# Minibinder design against a bacterial Mrr domain protein

The target was a bacterial restriction endonuclease type IV Mrr domain-containing protein.

Target sequence: MPELNDWDVPYSVIQFFCRALGGHDKVDSYNRIKDILFIITLKNGKVIKVLLVNEYALGLAAVLRARKEFHEAEYIVTGGNWNGYTPEAKDYGTKNSIGIFNVGEFFGALNWTDPKKYYKKNKHGDPVYSYKSA

Starting minibinder sequence: QKQKSSEEFDPEFWREETRQFLIESEAFIRENMAKNGGKLTEDDKEEIESAKEDFLEIMLQILLNWLKNQ

Here is the predicted structure of the unmutated complex.
Amino acid sequence: MPELNDWDVPYSVIQFFCRALGGHDKVDSYNRIKDILFIITLKNGKVIKVLLVNEYALGLAAVLRARKEFHEAEYIVTGGNWNGYTPEAKDYGTKNSIGIFNVGEFFGALNWTDPKKYYKKNKHGDPVYSYKSA
Amino acid sequence: QKQKSSEEFDPEFWREETRQFLIESEAFIRENMAKNGGKLTEDDKEEIESAKEDFLEIMLQILLNWLKNQ
């Protein structure tokens, strides 16, 4: 019986995240618990806790729900290459030391000393965020 | 239980994920053109380029990790 979650995250999204973790050179190992919570051990010895969701536009209400249901999560990552988050959700995460990312951003963030401070830059050096409106 | 394996590479995974990325890219383009009178904005074009770069980096790292462990 496959593990189930109350967030409607499809297994294909979970599978991609797992394969990307297995391929990332900063990741030593991970455990997946409660279907969508990842306990990731990095090669530098740090352990981070990441909740995987699949919201096209991860909003503040969903972030607050995630904190209530998965209080240990230090990152909330919305799967899919085209998913993102609202400015309100991102701002809340910044103020509360919660990394709010889509999948592509998260794996880029693991290359930084402090992944929670990560942001992408375009070719002109400007910050790029995956903002979506609900 | 810790899960990391040098055997996570699978050519069918690569093909299917690439197909899904293309399907999702088409949907993104179609949806945003519909919102903007049949045209992509410059922000849309940057998002496409950024998503493409992220996807390709992830897929490349999966391959390189597999090759390193052969």
């Amino acid at each position: 019986m496959p593990e189930l979650n109350d967030w409607d995250v499809p297994y294909s999204v979970i599978q991609f995240f797992c394969r990307a973790l297995g391929g990332h050179d900063k990741v030593d190992s991970y455990n997946r618990i409660k279907d969508i919570l990842f306990i990731i051990t990095l090669k530098n010895g740090k352990v981070i806790k990441v909740l995987l969701v699949n919201e096209y536009a991860l909003g503040l209400a969903a972030v607050l729900r995630a904190r209530k249901e998965f209080h240990e999560a230090e990152y909330i990552v919305t799967g899919g290459n085209w998913n993102g988050y609202t400015p309100e959700a991102k701002d809340y995460g910044t103020k509360n030391s919660i990394g709010i990312f889509n999948v592509g951003e998260f794996f880029g963030a693991l290359n930084w000393t402090d992944p929670k401070k990560y942001y992408k830059k375009n070719k002109h050096g400007d910050p790029v965020y995956s903002y979506k409106s609900a | 239980q810790k899960q990391k394996s040098s055997e996570e590479f699978d050519p069918e995974f690569w093909r299917e994920e690439t197909r899904q990325f293309l399907i999702e890219s088409e949907a993104f383009i179609r949806e945003n053109m519909a919102k903007n009178g049949g045209k992509l904005t410059e922000d849309d074009k940057e998002e496409i380029e950024s998503a493409k770069e992220d996807f390709l980096e992830i897929m490349l790292q999966i391959l390189l990790n597999w090759l390193k462990n052969q």

All structures and binding outcomes described here were computed, and none was measured.

## The aromatic core and the N-terminal loop

Trial 1 introduced F21H and F55I, and predicted affinity fell sharply. In the starting binder, F21 lay against target N81 and W82, and F55 against target F16 and N81. The variant could not be placed reliably on the target. Losing two large hydrophobic rings may have undermined the core, although their effects were not separated.

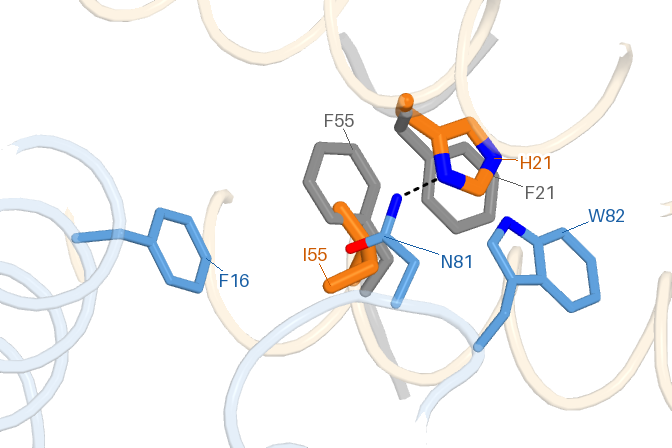
F21H and F55I beside target F16, N81 and W82, with old side chains gray, new ones orange and target residues blue. These views use one predicted model apiece and draw its polar contacts as dashes; a bond that most other predictions lack is treated as absent in the text.

In trial 2, the E8K/S25E variant was predicted to bind better than the starting design, and it became the parent for further mutations. Binder position 8 kept its backbone hydrogen bond to target R19, and position 25 stayed against target W82. Binder E7 gained a salt bridge to R19, perhaps because a competing negative charge next door had gone, but neither mutation was tested alone.

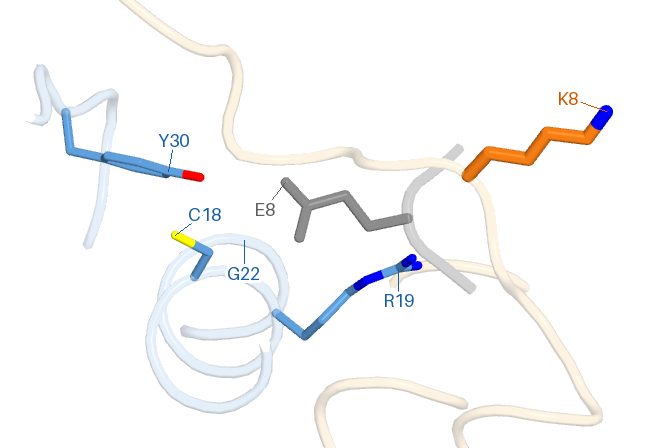
E8K with target C18, R19, G22 and Y30.

Incorporating E7N, E46L and F55L in trial 3 reduced predicted affinity, so the parent was kept. Binder position 7 traded its salt bridge with target R19 for a backbone hydrogen bond to target G22. Binder L46 lost touch with target N122, while L55 still met target F16. New contacts from binder K4 and S5 apparently did not offset the losses, which included binder I58 against target A20 and binder I62 against R19.

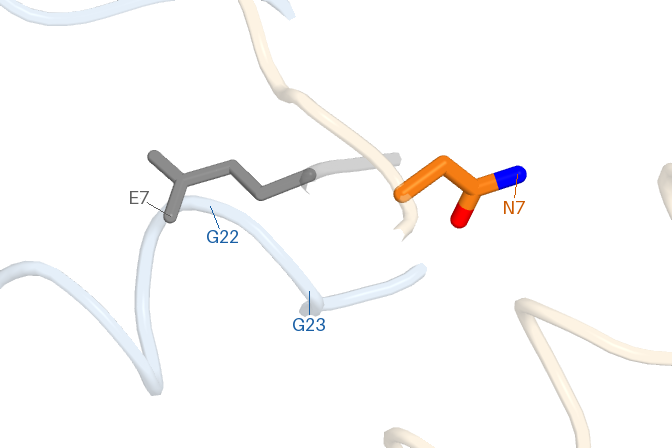
E7N near target G22 and G23, with the old binder overlaid on the new pose.

With Q1N in trial 4, modelled affinity held about level, and the parent stayed. The hydrogen bond to target N31 came from the binder's backbone and survived the shortening of the side chain.

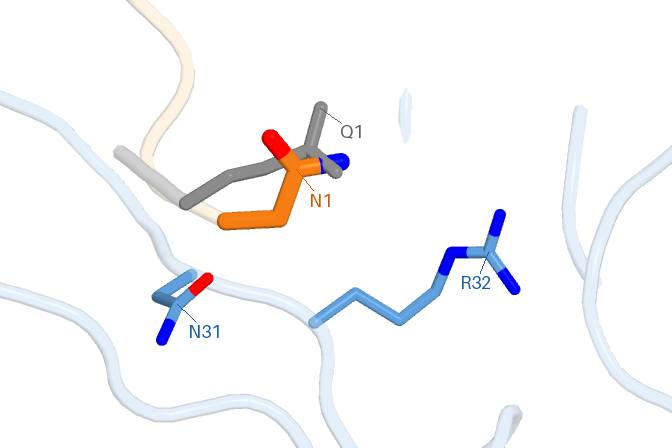
Q1N beside target N31 and R32.

In trial 5, the F13D/F55T/M59V variant was predicted to bind far worse than the parent and was dropped. Binder F13 had covered target F16 and R19, whereas D13 made no lasting contact. Binder T55 still touched F16 and added a hydrogen bond to target N81, and position 59 remained marginal. The binder shifted, bringing its W14 onto F16 and R19 but pulling its F21 off target N81 and W82. Small polar side chains probably covered this hydrophobic surface poorly.

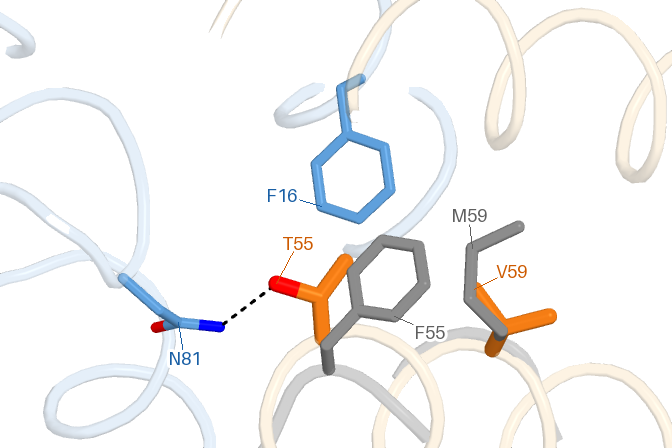
F55T and M59V with target F16 and N81.

Adding F28Y and E49D in trial 6 left predicted affinity essentially unaltered, and neither was kept. Binder Y28 preserved the ring contact with target W82 and added a hydrogen bond to target K132, while binder Q1 lost its bond to target N31. Position 49 had no stable contact before or after.

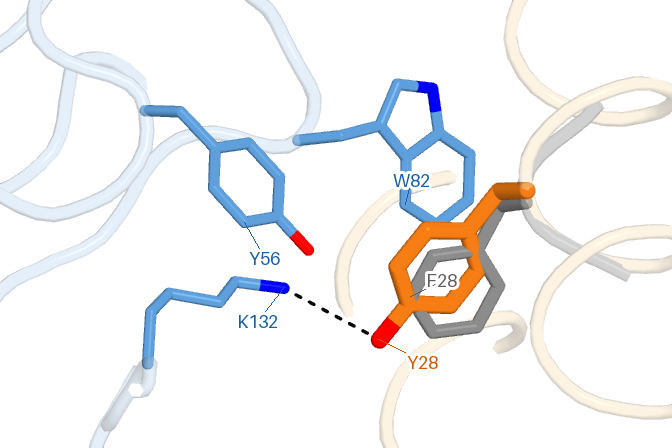
F28Y among target Y56, W82 and K132.

After Q1T and E7L in trial 7, computed affinity stayed about the same, and the parent was retained. Binder position 1 lost its hydrogen bond to target N31. Binder L7 gave up the salt bridge to target R19 but rested against target Q15 and R19, so nonpolar contact may have made up for the charge pair.

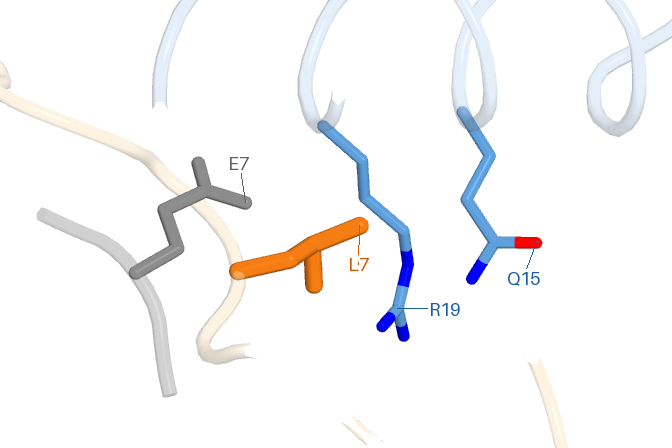
E7L near target Q15 and R19, with the old binder overlaid on the new pose.

## Around target W82 and K120

In trial 8, the E24G variant was a better predicted binder than the parent and replaced it. Binder E24 had hydrogen-bonded to target N81 and leaned on target W82, which G24 only grazed. In exchange, the backbone of binder F21 gained a hydrogen bond to W82, and binder E31 gained one to target Y56. Glycine usually costs helix stability, but here removing the side chain probably let the first helix settle closer to the target.

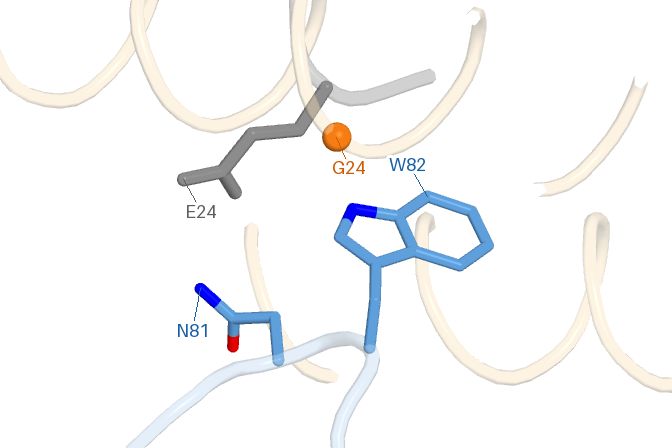
E24G beside target N81 and W82.

Incorporating S50A in trial 9 did not appreciably alter predicted affinity, and it was not carried forward. The binder's serine had hydrogen-bonded to target K120, whereas alanine simply lay against it. The hydroxyl therefore seemed dispensable.

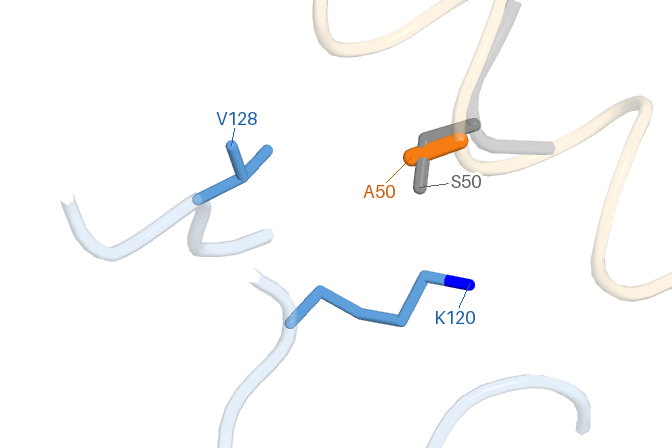
S50A with target K120 and V128.

As a result of G24I and E49D in trial 10, modelled affinity decreased, and the parent stood. Binder I24 restored side-chain contact with target W82, but both hydrogen bonds gained with glycine disappeared. Binder D49 again had no lasting contact and had been part of a neutral pair in trial 6, making bulk at position 24 the likelier cause.

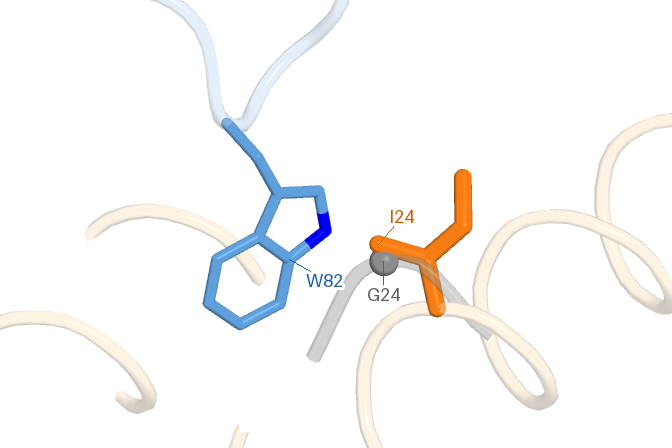
G24I beside target W82.

## The second helix and the interface edges

In trial 11, the Q1N/E46H variant was predicted to bind better and became the parent. Binder H46 stayed against target N122 without the glutamate's hydrogen bond, and position 1 remained only loosely engaged. Binder Q61 gained contact with target G23, while binder Q3 lost its backbone bond to target Y30 and binder E47 its salt bridge to target K132. These contacts did not explain the gain.

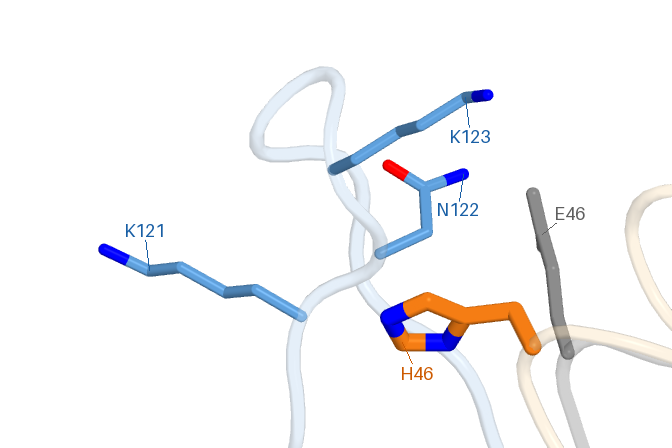
E46H near target K121, N122 and K123.

Introducing E7M in trial 12 made no real difference to predicted affinity, and E7 was kept. In this parent, binder E7 no longer held a stable contact with the target, and methionine found none either.

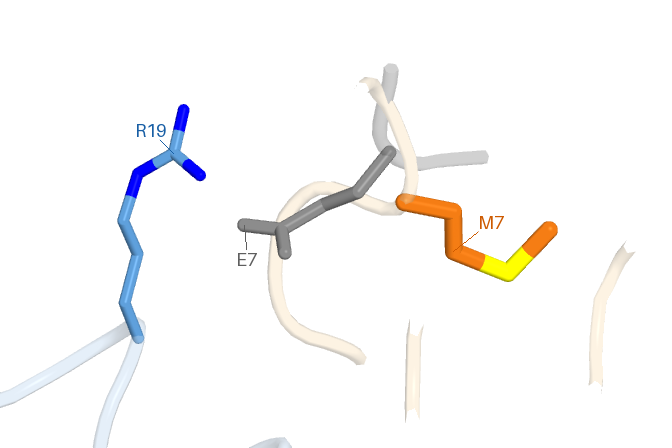
E7M with target R19.

With H46D in trial 13, computed affinity held, and the parent was unchanged. Binder D46 hydrogen-bonded to target N122 and also reached target V128. The backbone bond from binder Q3 to target Y30 returned, while binder Q61 left target G23, with no evident net benefit.

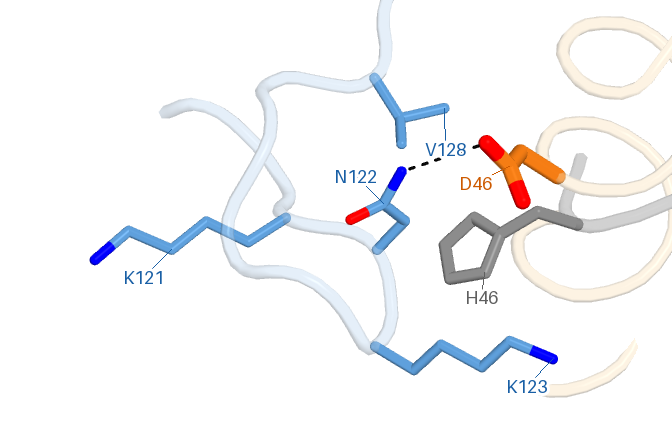
H46D among target K121, N122, K123 and V128.

In trial 14, the E47Q variant was predicted to bind about as well as the parent and was set aside. Binder E47 had only brushed target S130, and Q47 skimmed target V128, Y129 and S130 without forming a hydrogen bond. Binder S50 went from hydrogen-bonding with target K120 to resting against it.

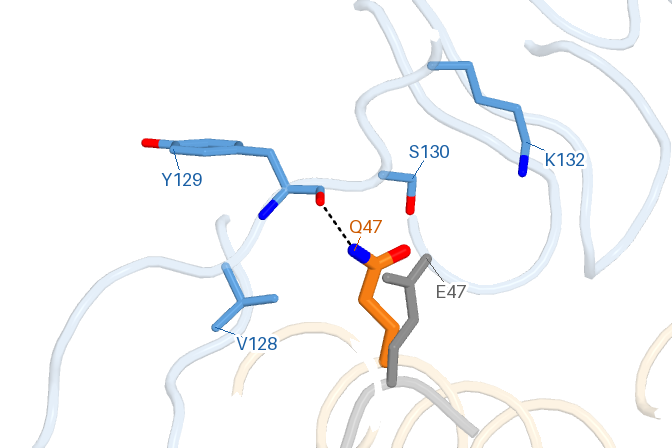
E47Q near target V128, Y129, S130 and K132.

Incorporating G24E and F55W in trial 15 lowered predicted affinity, and both were discarded. Binder E24 regained its contacts with target N81 and W82, and binder W55 met target F16 and N81 as phenylalanine had. However, the binder shifted, its F13 left target F16, and its hydrogen bonds from F21 to target W82 and from E31 to target Y56 were lost again. This fitted crowding at position 24, although the larger ring at 55 may also have contributed.

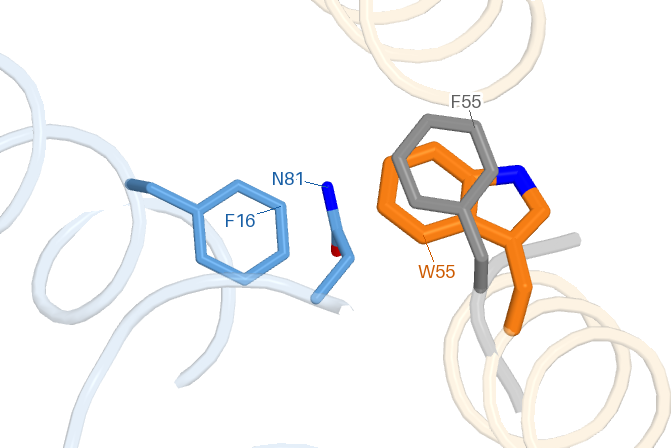
F55W beside target F16 and N81.

As a result of H46D, E47Q and N65Y in trial 16, modelled affinity increased, and the variant became the parent. Binder D46 hydrogen-bonded to target N122 and touched target V128, and binder Q47 now bonded to the backbone of target Y129 and Y131. An amide can both donate and accept hydrogen bonds, which suits exposed backbone. Binder Y65 replaced a hydrogen bond to target G22 with packing across target G22 and G23, where the lack of side chains leaves room for a ring. Target K120 gained a salt bridge from binder E53 and lost its bond to binder S50. H46D and E47Q had each been neutral alone, so the gain could have come from N65Y or from the combination.

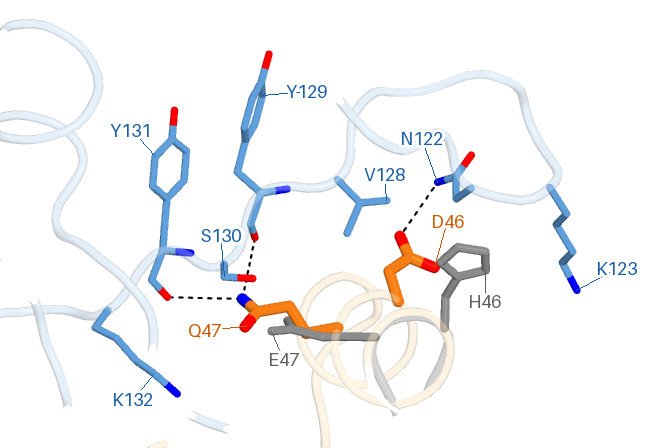
H46D and E47Q with target N122, K123, V128, Y129, S130, Y131 and K132.

In trial 17, the Q61N variant was about as good a predicted binder as the parent and was not adopted. Binder N61 sat more fully against target G23 than glutamine had, and binder F55 regained contact with target N81, but these additions apparently mattered little.

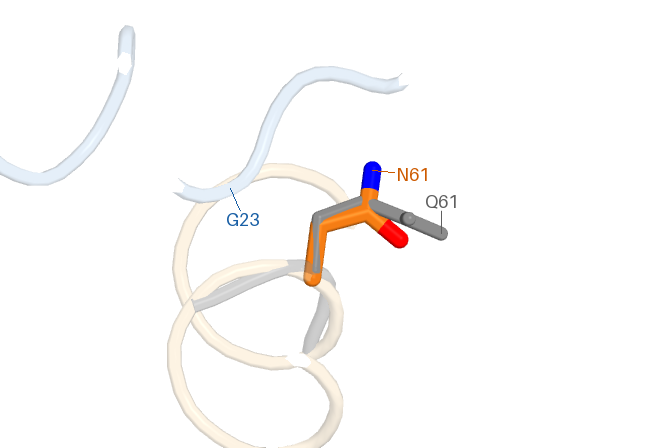
Q61N beside target G23.

## The whole interface

The best design came from trial 16 and was predicted to bind far better than the start, with a confidently modelled interface. It carried Q1N, E8K, E24G, S25E, E46D, E47Q and N65Y.

Final sequence: NKQKSSEKFDPEFWREETRQFLIGEEAFIRENMAKNGGKLTEDDKDQIESAKEDFLEIMLQILLYWLKNQ

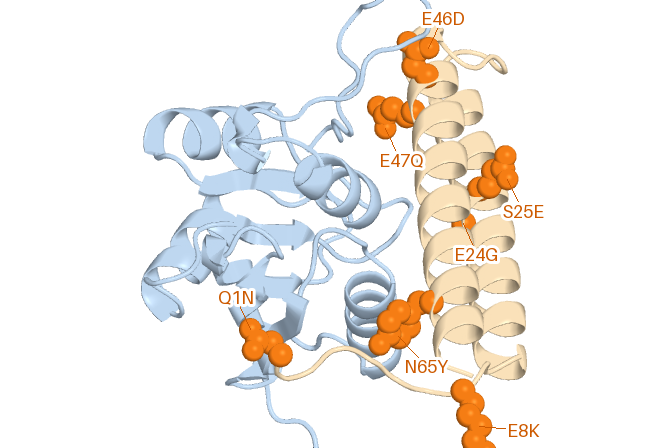
The final complex, with the target pale blue, the binder pale orange and side chains that differ from the start as orange spheres.

The predictions favored a hydrophobic core on two target patches. Binder F21, F28, I48 and A51 gathered around target W82, while binder F13, F55, I58 and I62 covered the surface formed by target F16, R19, A20 and F107. Glycine was preferred at binder position 24, where it accompanied hydrogen bonds to target W82 and Y56.

Around that core, the favored design placed acidic binder E53 and D54 at target K120, and E7 and D10 at target R19. It also combined a polar residue at binder 46 for target N122, an amide at 47 for the target backbone, and an aromatic ring at 65 over target G22 and G23. Binder positions 1, 7, 50 and 61 tolerated substitution, and 28 accepted tyrosine.

The predictions argued against restoring a large side chain at binder position 24 or replacing binder F13, F21 or F55. Every variant that did so had lower predicted affinity, although each carried more than one mutation.